# Designing a minibinder for an Actinoalloteichus phosphopantetheine-binding protein

This site on the phosphopantetheine-binding protein of Actinoalloteichus mixes greasy valine, leucine and proline side chains with acidic ones. A binder has to cover the nonpolar surface without leaving the neighbouring charges and polar groups stripped of water and unpaired.

Target sequence: MNHDHDHLENTLRDVLVSTLELGVPRDTVPARGLLDTLGLDSVSCVRFLLAVEREFDIEIGDEDLTPQLVDDLAVLADYVRARTSTANTG

Starting binder, 86 residues: RLERILDKVVAKIRELQDEIIREIREGHHEERIRELIKRFYRLEFDFREAVRDEEYGEEAARIVRRIIRMAISQIKEIIEEVERRQ

The two are predicted to dock like this:
């Protein structure tokens, strides 16, 4: 269902805007092509992913810490969902 | 003090990444680009030593490692893009 993806993706947009202090409404953040559209460098990507780790209480492994994980919110949302689903037993 | 040290290394990482990307786009030799990439590892090492005894120094070092790995990954994508066009 698109609604579940929309909710998590919008939460990720909120985290992005807040963490990087973009000063824009979350609706202006596109679902993909984030690196070029927002001009995200390695520092900004890591700051965002660290904030995602904190928001969802997950650990993103070094092997998964890639520009591709940041560039597409659907990909990031799937990643977060998979790791929070395994952690929801705690 | 830790925050200032972190800010300095972050600035150096950004400058180095910009220089490497410029070298790749100008078509410079692979050896030159590889040498510049090695400077990331030197920055990481120097930072870890500078914060070794700092409170939260290990966490800061982990952050710097992650930033450098992200930067190298972005650089590798640019290299692959340029090679596909040649």
């Amino acid at each position: 269902m698109n609604h579940d993806h929309d909710h998590l993706e919008n939460t990720l947009r909120d985290v992005l805007v807040s963490t990087l202090e973009l000063g824009v409404p979350r609706d202006t953040v596109p679902a993909r092509g984030l690196l070029d559209t927002l001009g995200l460098d390695s520092v900004s990507c890591v700051r965002f992913l660290l904030a995602v780790e904190r928001e969802f209480d997950i650990e993103i492994g070094d092997e998964d810490l890639t520009p591709q994980l940041v560039d597409d919110l659907a990909v990031l949302a799937d990643y977060v969902r998979a790791r929070t689903s395994t952690a929801n037993t705690g | 003090r830790l925050e200032r040290i972190l800010d300095k290394v972050v600035a150096k990482i950004r400058e180095l990444q910009d220089e490497i990307i410029r070298e790749i786009r100008e078509g410079h030799h692979e050896e030159r680009i590889r040498e510049l990439i090695k400077r990331f590892y030197r920055l990481e090492f120097d930072f870890r030593e500078a914060v070794r005894d700092e409170e939260y120094g290990e966490e800061a070092a982990r952050i710097v490692r992650r930033i450098i790995r992200m930067a190298i990954s972005q650089i590798k994508e640019i290299i692959e893009e340029v090679e596909r066009r040649q």

All structures and binding outcomes here are computational estimates, and none has been measured. Each design is made from, and compared with, the best one so far, called the baseline. Swaps always refer to the binder, which meets the target through helices 1 and 3.

## 1. M70K+Q74A

M70K+Q74A is predicted to bind far more weakly, and no reliable complex emerges. On binder helix 3, Met70 normally nestles among target Ser42, Cys45, Val46, Leu65, Thr66 and Pro67, while Gln74 hydrogen-bonds to the Ser42 backbone. Burying a lysine charge and deleting that bond could both be costly.

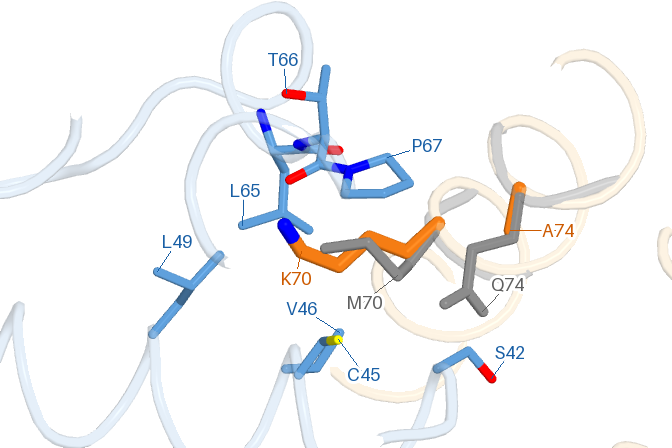
M70K+Q74A laid onto the baseline pose near target Ser42, Val46 and Pro67, with old side chains gray, new ones orange and target residues blue. Throughout, dashed lines are the polar contacts of just the one model drawn; the text goes by what most predictions agree on, which may be fewer bonds.

## 2. R66E+I67V+R69N

Predicted binding is much weaker with R66E+I67V+R69N, which has no dependable pose. Binder Arg66 forms salt bridges with target Glu53 and Asp62, bonds to the Ile60 backbone and lies against Val46, Leu50 and Leu65. Glutamate would probably be repelled here, although the accompanying swaps prevent a firm attribution.

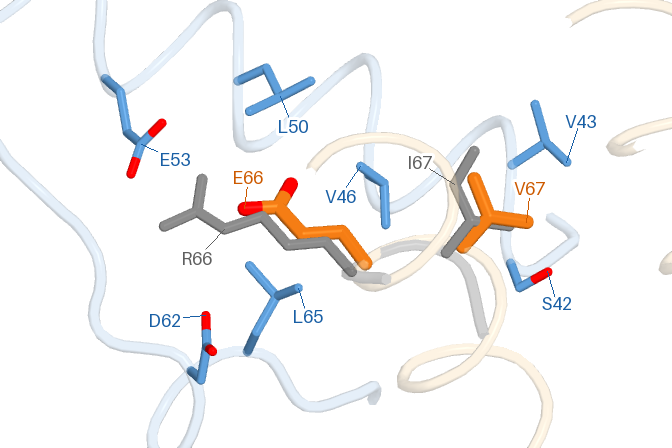
R66E and I67V laid onto the baseline pose near target Val46, Glu53 and Asp62.

## 3. R14K+A71D+Q74E

R14K+A71D+Q74E is predicted to bind more weakly. On binder helix 1, Lys14 keeps the salt bridge to target Asp41 but stops covering Val43. Binder Asp71 gains a hydrogen bond to target Ser42, while Glu74 loses its bond to that residue's backbone, and several other contacts lapse. Adding acids opposite an acidic surface may contribute.

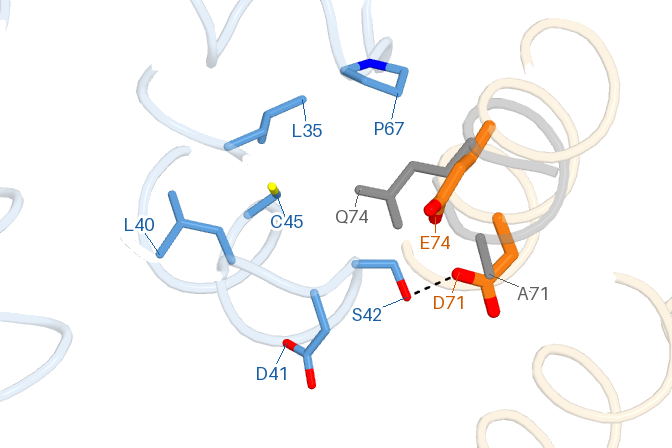
Q74E and A71D near target Asp41, Ser42 and Pro67.

## 4. R65K+M70Y+Q74E

The model also has R65K+M70Y+Q74E binding more weakly. Binder Lys65 preserves the salt bridge to target Asp62, and Tyr70 touches the same residues as methionine. Binder Glu74 bonds to target Ser42 but no longer to its backbone, perhaps because a carboxylate cannot donate hydrogen bonds as glutamine's amide can.

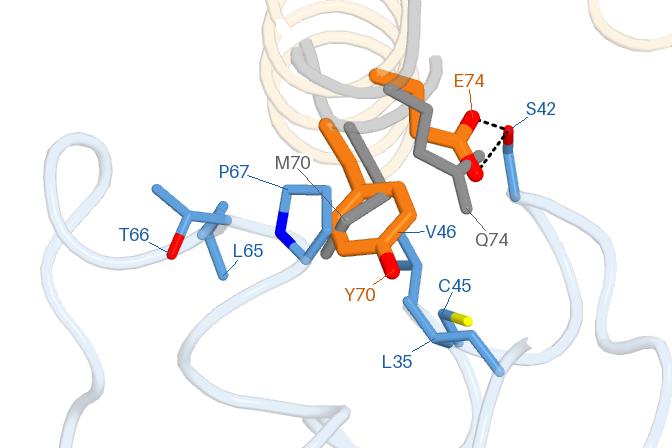
M70Y and Q74E near target Ser42, Val46 and Pro67.

## 5. I63L+R66Y+M70A

I63L+R66Y+M70A is expected to bind far more weakly and yields no credible complex. The swaps reshape the side chain resting on target Leu50, remove the charge pairing with Glu53 and Asp62, and likely leave a cavity beside Val46.

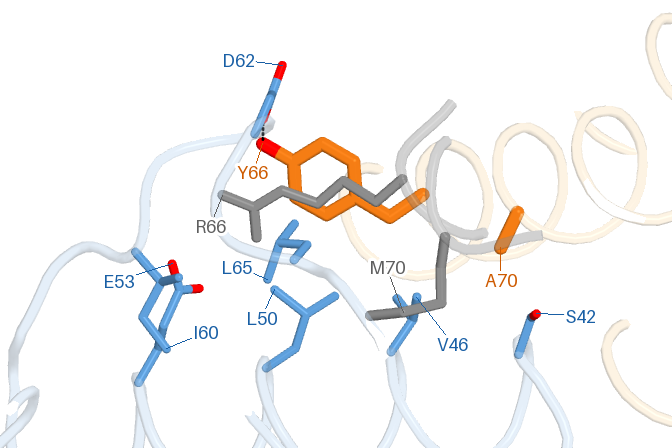
R66Y and M70A near target Val46, Glu53 and Asp62.

## 6. R69S

R69S leaves predicted binding essentially unchanged, so the baseline stays. Binder Arg69, on helix 3, only grazes target Asp62, and serine makes no lasting contact. A nearby opposite charge apparently adds little unless it actually pairs.

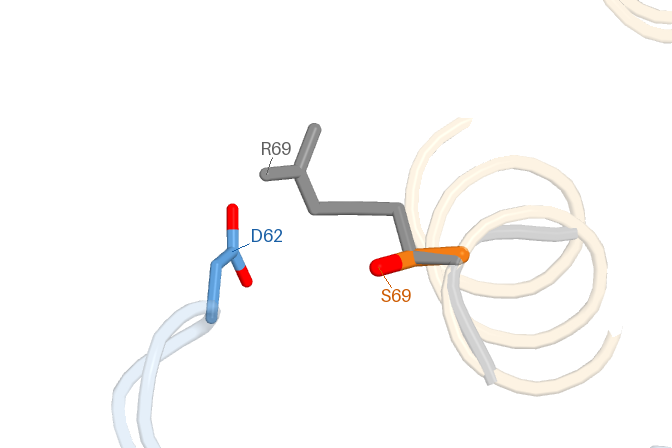
R69S beside target Asp62.

## 7. I67T

I67T alone is predicted to bind far more weakly, with no trustworthy pose. Binder Ile67 lies against target Val43 and Val46. Threonine is smaller and brings a hydroxyl to these valines, which cannot hydrogen-bond through their side chains, so the position probably needs nonpolar bulk.

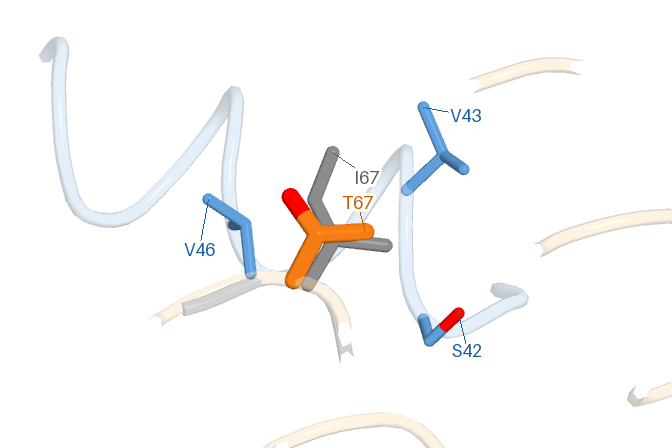
I67T near target Ser42, Val43 and Val46.

## 8. R66F+M70S

With R66F+M70S, computed binding is again much weaker and the pose is unresolved. Phenylalanine cannot reproduce the salt bridges of binder Arg66, and serine is a small, polar substitute for Met70 against target Val46 and Leu65. Either could be responsible.

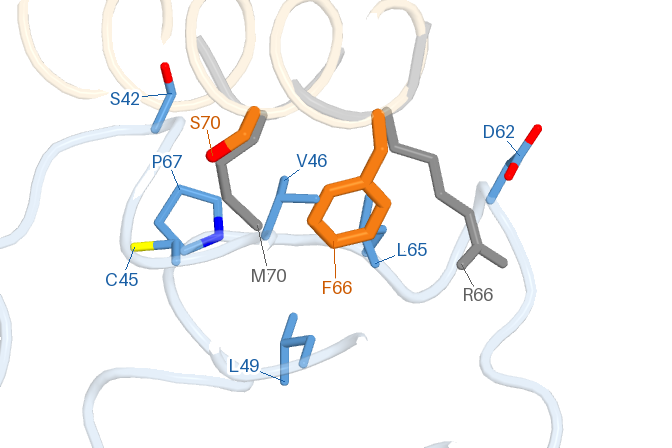
R66F and M70S laid onto the baseline pose near target Val46, Asp62 and Leu65.

## 9. R14H+I67W+Q74M

R14H+I67W+Q74M is predicted to bind more weakly. Binder Trp67 still covers both target valines, but His14 gives up the salt bridge to target Asp41. Binder Met74 rests on target Asp41, Ser42 and Pro67 without the backbone hydrogen bond. The added packing seems not to repay the lost polar pairs.

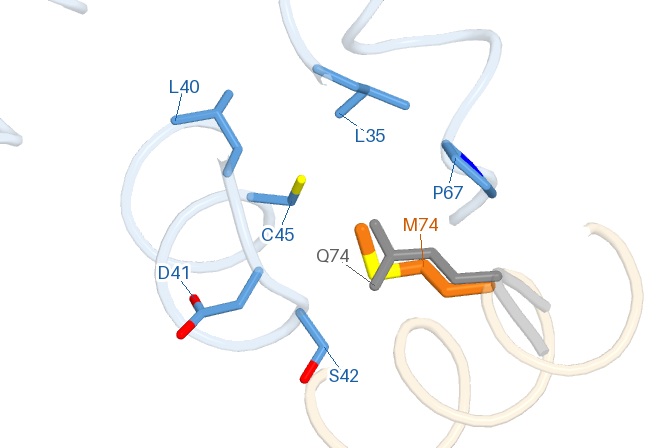
Q74M near target Asp41, Ser42 and Pro67.

## 10. R69I+E77L

R69I+E77L is predicted to bind more tightly and becomes the baseline. Binder Ile69 settles against target Asp62 and Leu65, where arginine hardly reached. Farther along helix 3, Leu77 trades a hydrogen bond to target Gln68 for packing on it and still touches Pro67. Binder Arg66 slips off target Leu50. Better nonpolar coverage or one less acid could explain the gain.

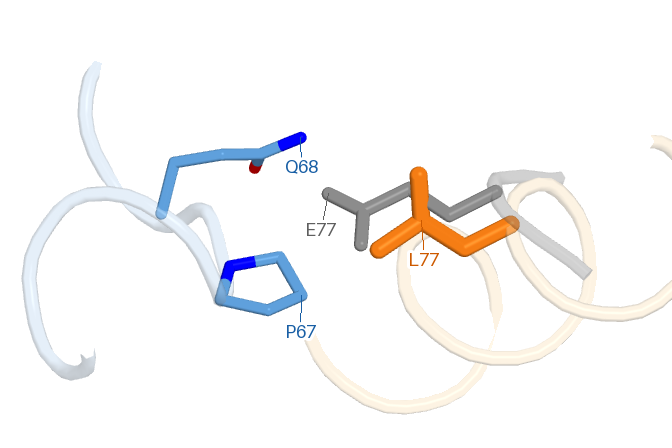
E77L beside target Pro67 and Gln68.

## 11. S73R

Adding S73R gives a design expected to bind more tightly, and it is carried forward. Binder Ser73 touches only target Pro67. Arginine reaches the backbone of target Asp62 and Leu65, hydrogen-bonding to both while lying along Thr66 and Pro67. Its length and multiple donors plausibly suit these backbone oxygens.

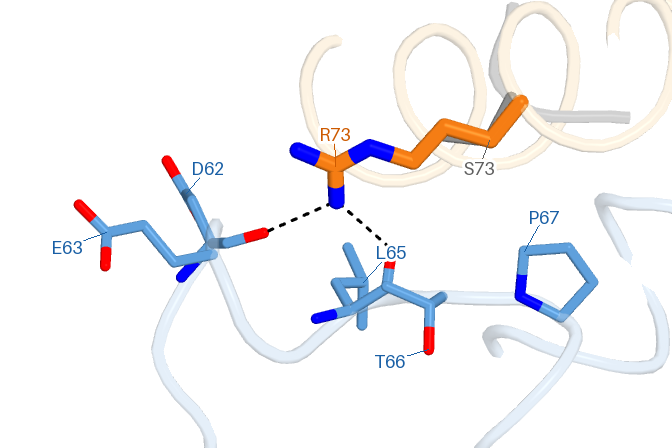
S73R near target Asp62, Leu65, Thr66 and Pro67.

## 12. R62K+R66Y+R73Y

R62K+R66Y+R73Y is predicted to bind far more weakly, with no convincing complex. Binder Arg62 only brushes target Glu59 in this baseline. The tyrosines are likelier causes, since they displace the arginines that bond to target Glu53, Ile60, Asp62 and Leu65.

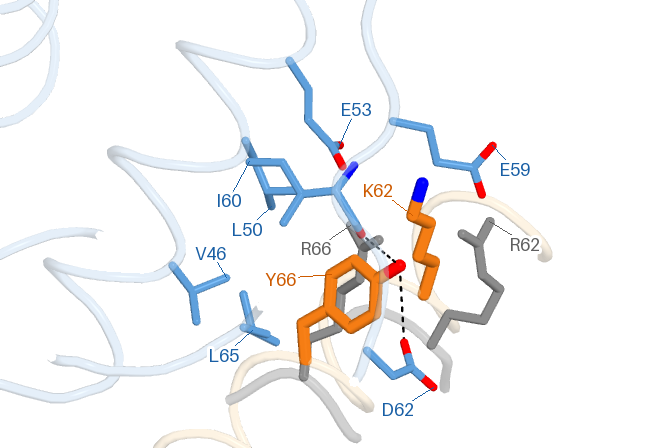
R66Y and R62K near target Glu53, Glu59 and Asp62.

## 13. V10L

V10L tightens predicted binding and joins the baseline. On binder helix 1, leucine touches target Val43 less than valine does, while binder Ile67 gains contact with target Ser42. These contacts do not clearly explain the gain; a small shift in seating is possible.

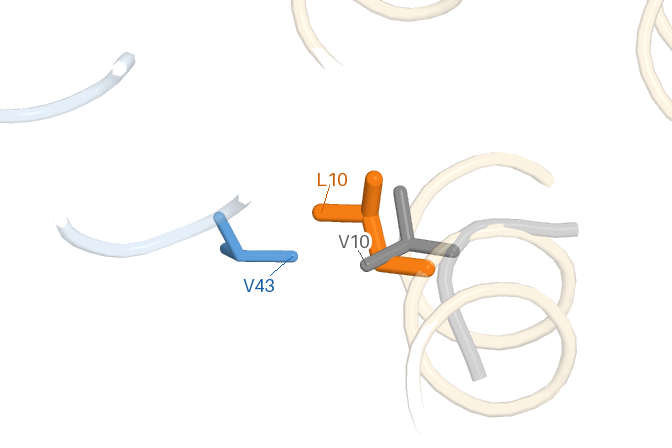
V10L beside target Val43.

## 14. R1S+I20A+L77A

R1S+I20A+L77A is modelled as binding more tightly, and all three swaps are kept. Binder positions 1, at the N-terminus, and 20, in helix 1, have no lasting target contact before or after. Binder Ala77 merely skims target Pro67 and Gln68. The contacts leave the gain unexplained, but leucine's bulk at 77 appears dispensable.

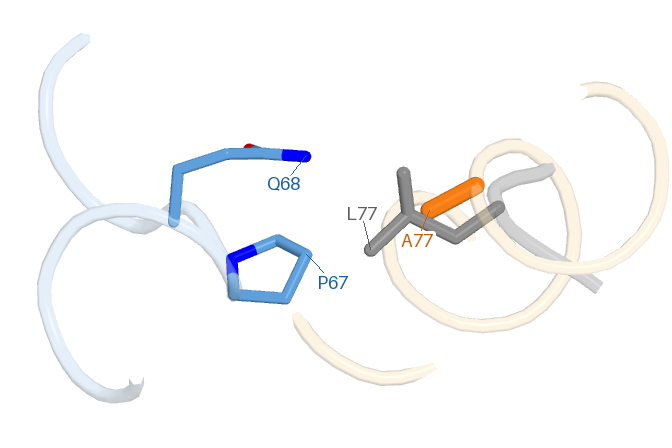
L77A beside target Pro67 and Gln68.

## 15. D53R+Q74A

D53R+Q74A is predicted to bind far more weakly. Binder position 53 sits in a loop and makes no steady target contact with either side chain. Binder Ala74 still touches target Pro67 but loses glutamine's bonds to the Leu40 and Ser42 backbone. A new salt bridge from binder Arg62 to target Glu53 does not make up the difference.

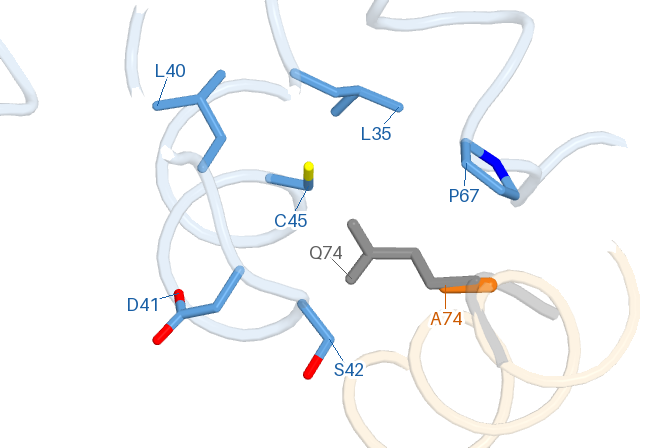
Q74A near target Leu40, Ser42 and Pro67.

## 16. D53R

On its own, D53R is predicted to bind more weakly, for reasons the contacts do not reveal. The drop is smaller than with D53R+Q74A, which suggests that losing the backbone bonds of binder Gln74 carries its own cost.

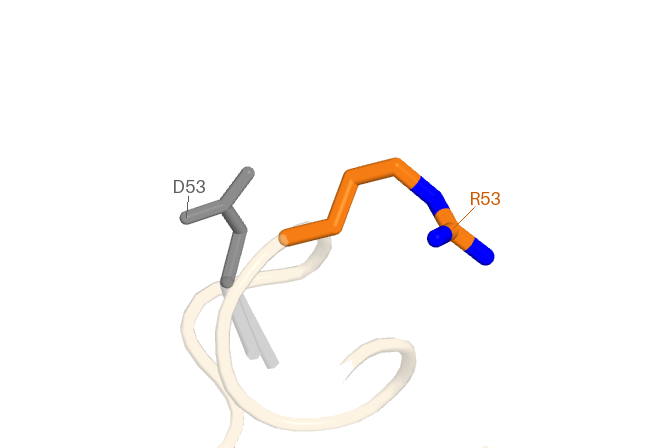
D53R, with no target residue close enough to be drawn.

## 17. R14Y+R73S

R14Y+R73S makes predicted binding much weaker. Binder Tyr14 replaces the salt bridge to target Asp41 with a hydrogen bond, and Ser73 cannot reach the backbone of target Asp62 and Leu65. Binder Gln17 and Gln74 each lose a backbone bond too. The result fits the earlier benefit of Arg73, though both swaps may contribute.

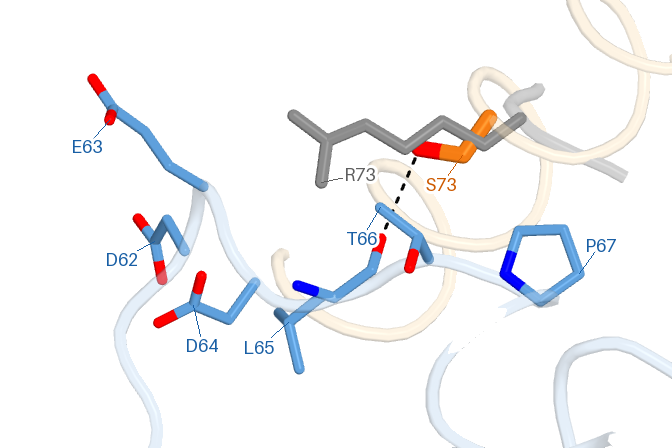
R73S near target Asp62, Leu65, Thr66 and Pro67.

## What this target wants

The best design is design 14, which differs from the start by R1S+V10L+I20A+R69I+S73R+E77A. It is predicted to bind far more tightly than the starting binder, with a confidently modelled interface.

Final sequence: SLERILDKVLAKIRELQDEAIREIREGHHEERIRELIKRFYRLEFDFREAVRDEEYGEEAARIVRRIIIMAIRQIKAIIEEVERRQ

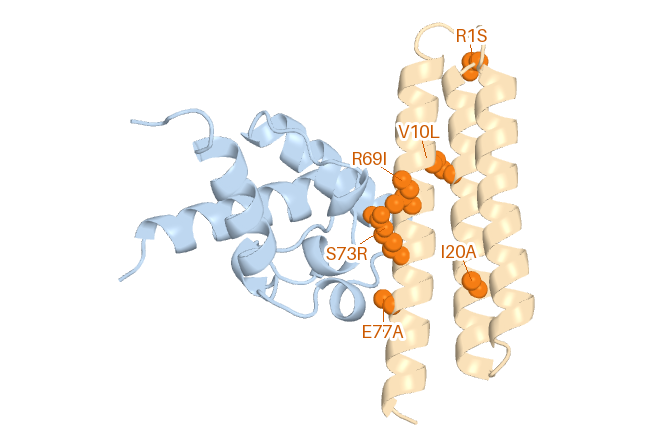
The final complex, with the target pale blue, the binder pale orange and side chains that differ from the start as orange spheres.

The predictions favor a nonpolar centre on binder helix 3: Ile67 against target Val43 and Val46, and Met70 between target Ser42, Val46 and Pro67. Binder Ile63 and Ile69 flank it, touching target Leu50 and Asp62 respectively. Small or polar replacements in the centre fare badly, although only I67T is tested alone.

Around that centre, the predictions favor long hydrogen-bond donors. Binder Arg14, Arg62, Arg65 and Arg66 pair with target Asp41, Glu59, Asp62 and Glu53 respectively. Binder Arg73 bonds to the target backbone at Asp62 and Leu65, Gln74 at Leu40 and Ser42, and Gln17 at Ser42.

The models argue against replacing Arg14, Arg66, Arg73 or Gln74, though much of that evidence comes from combined swaps. They also disfavor adding positive charge indiscriminately: arginine helps at binder position 73, where it finds partners, adds little at 69 and weakens predicted binding at 53.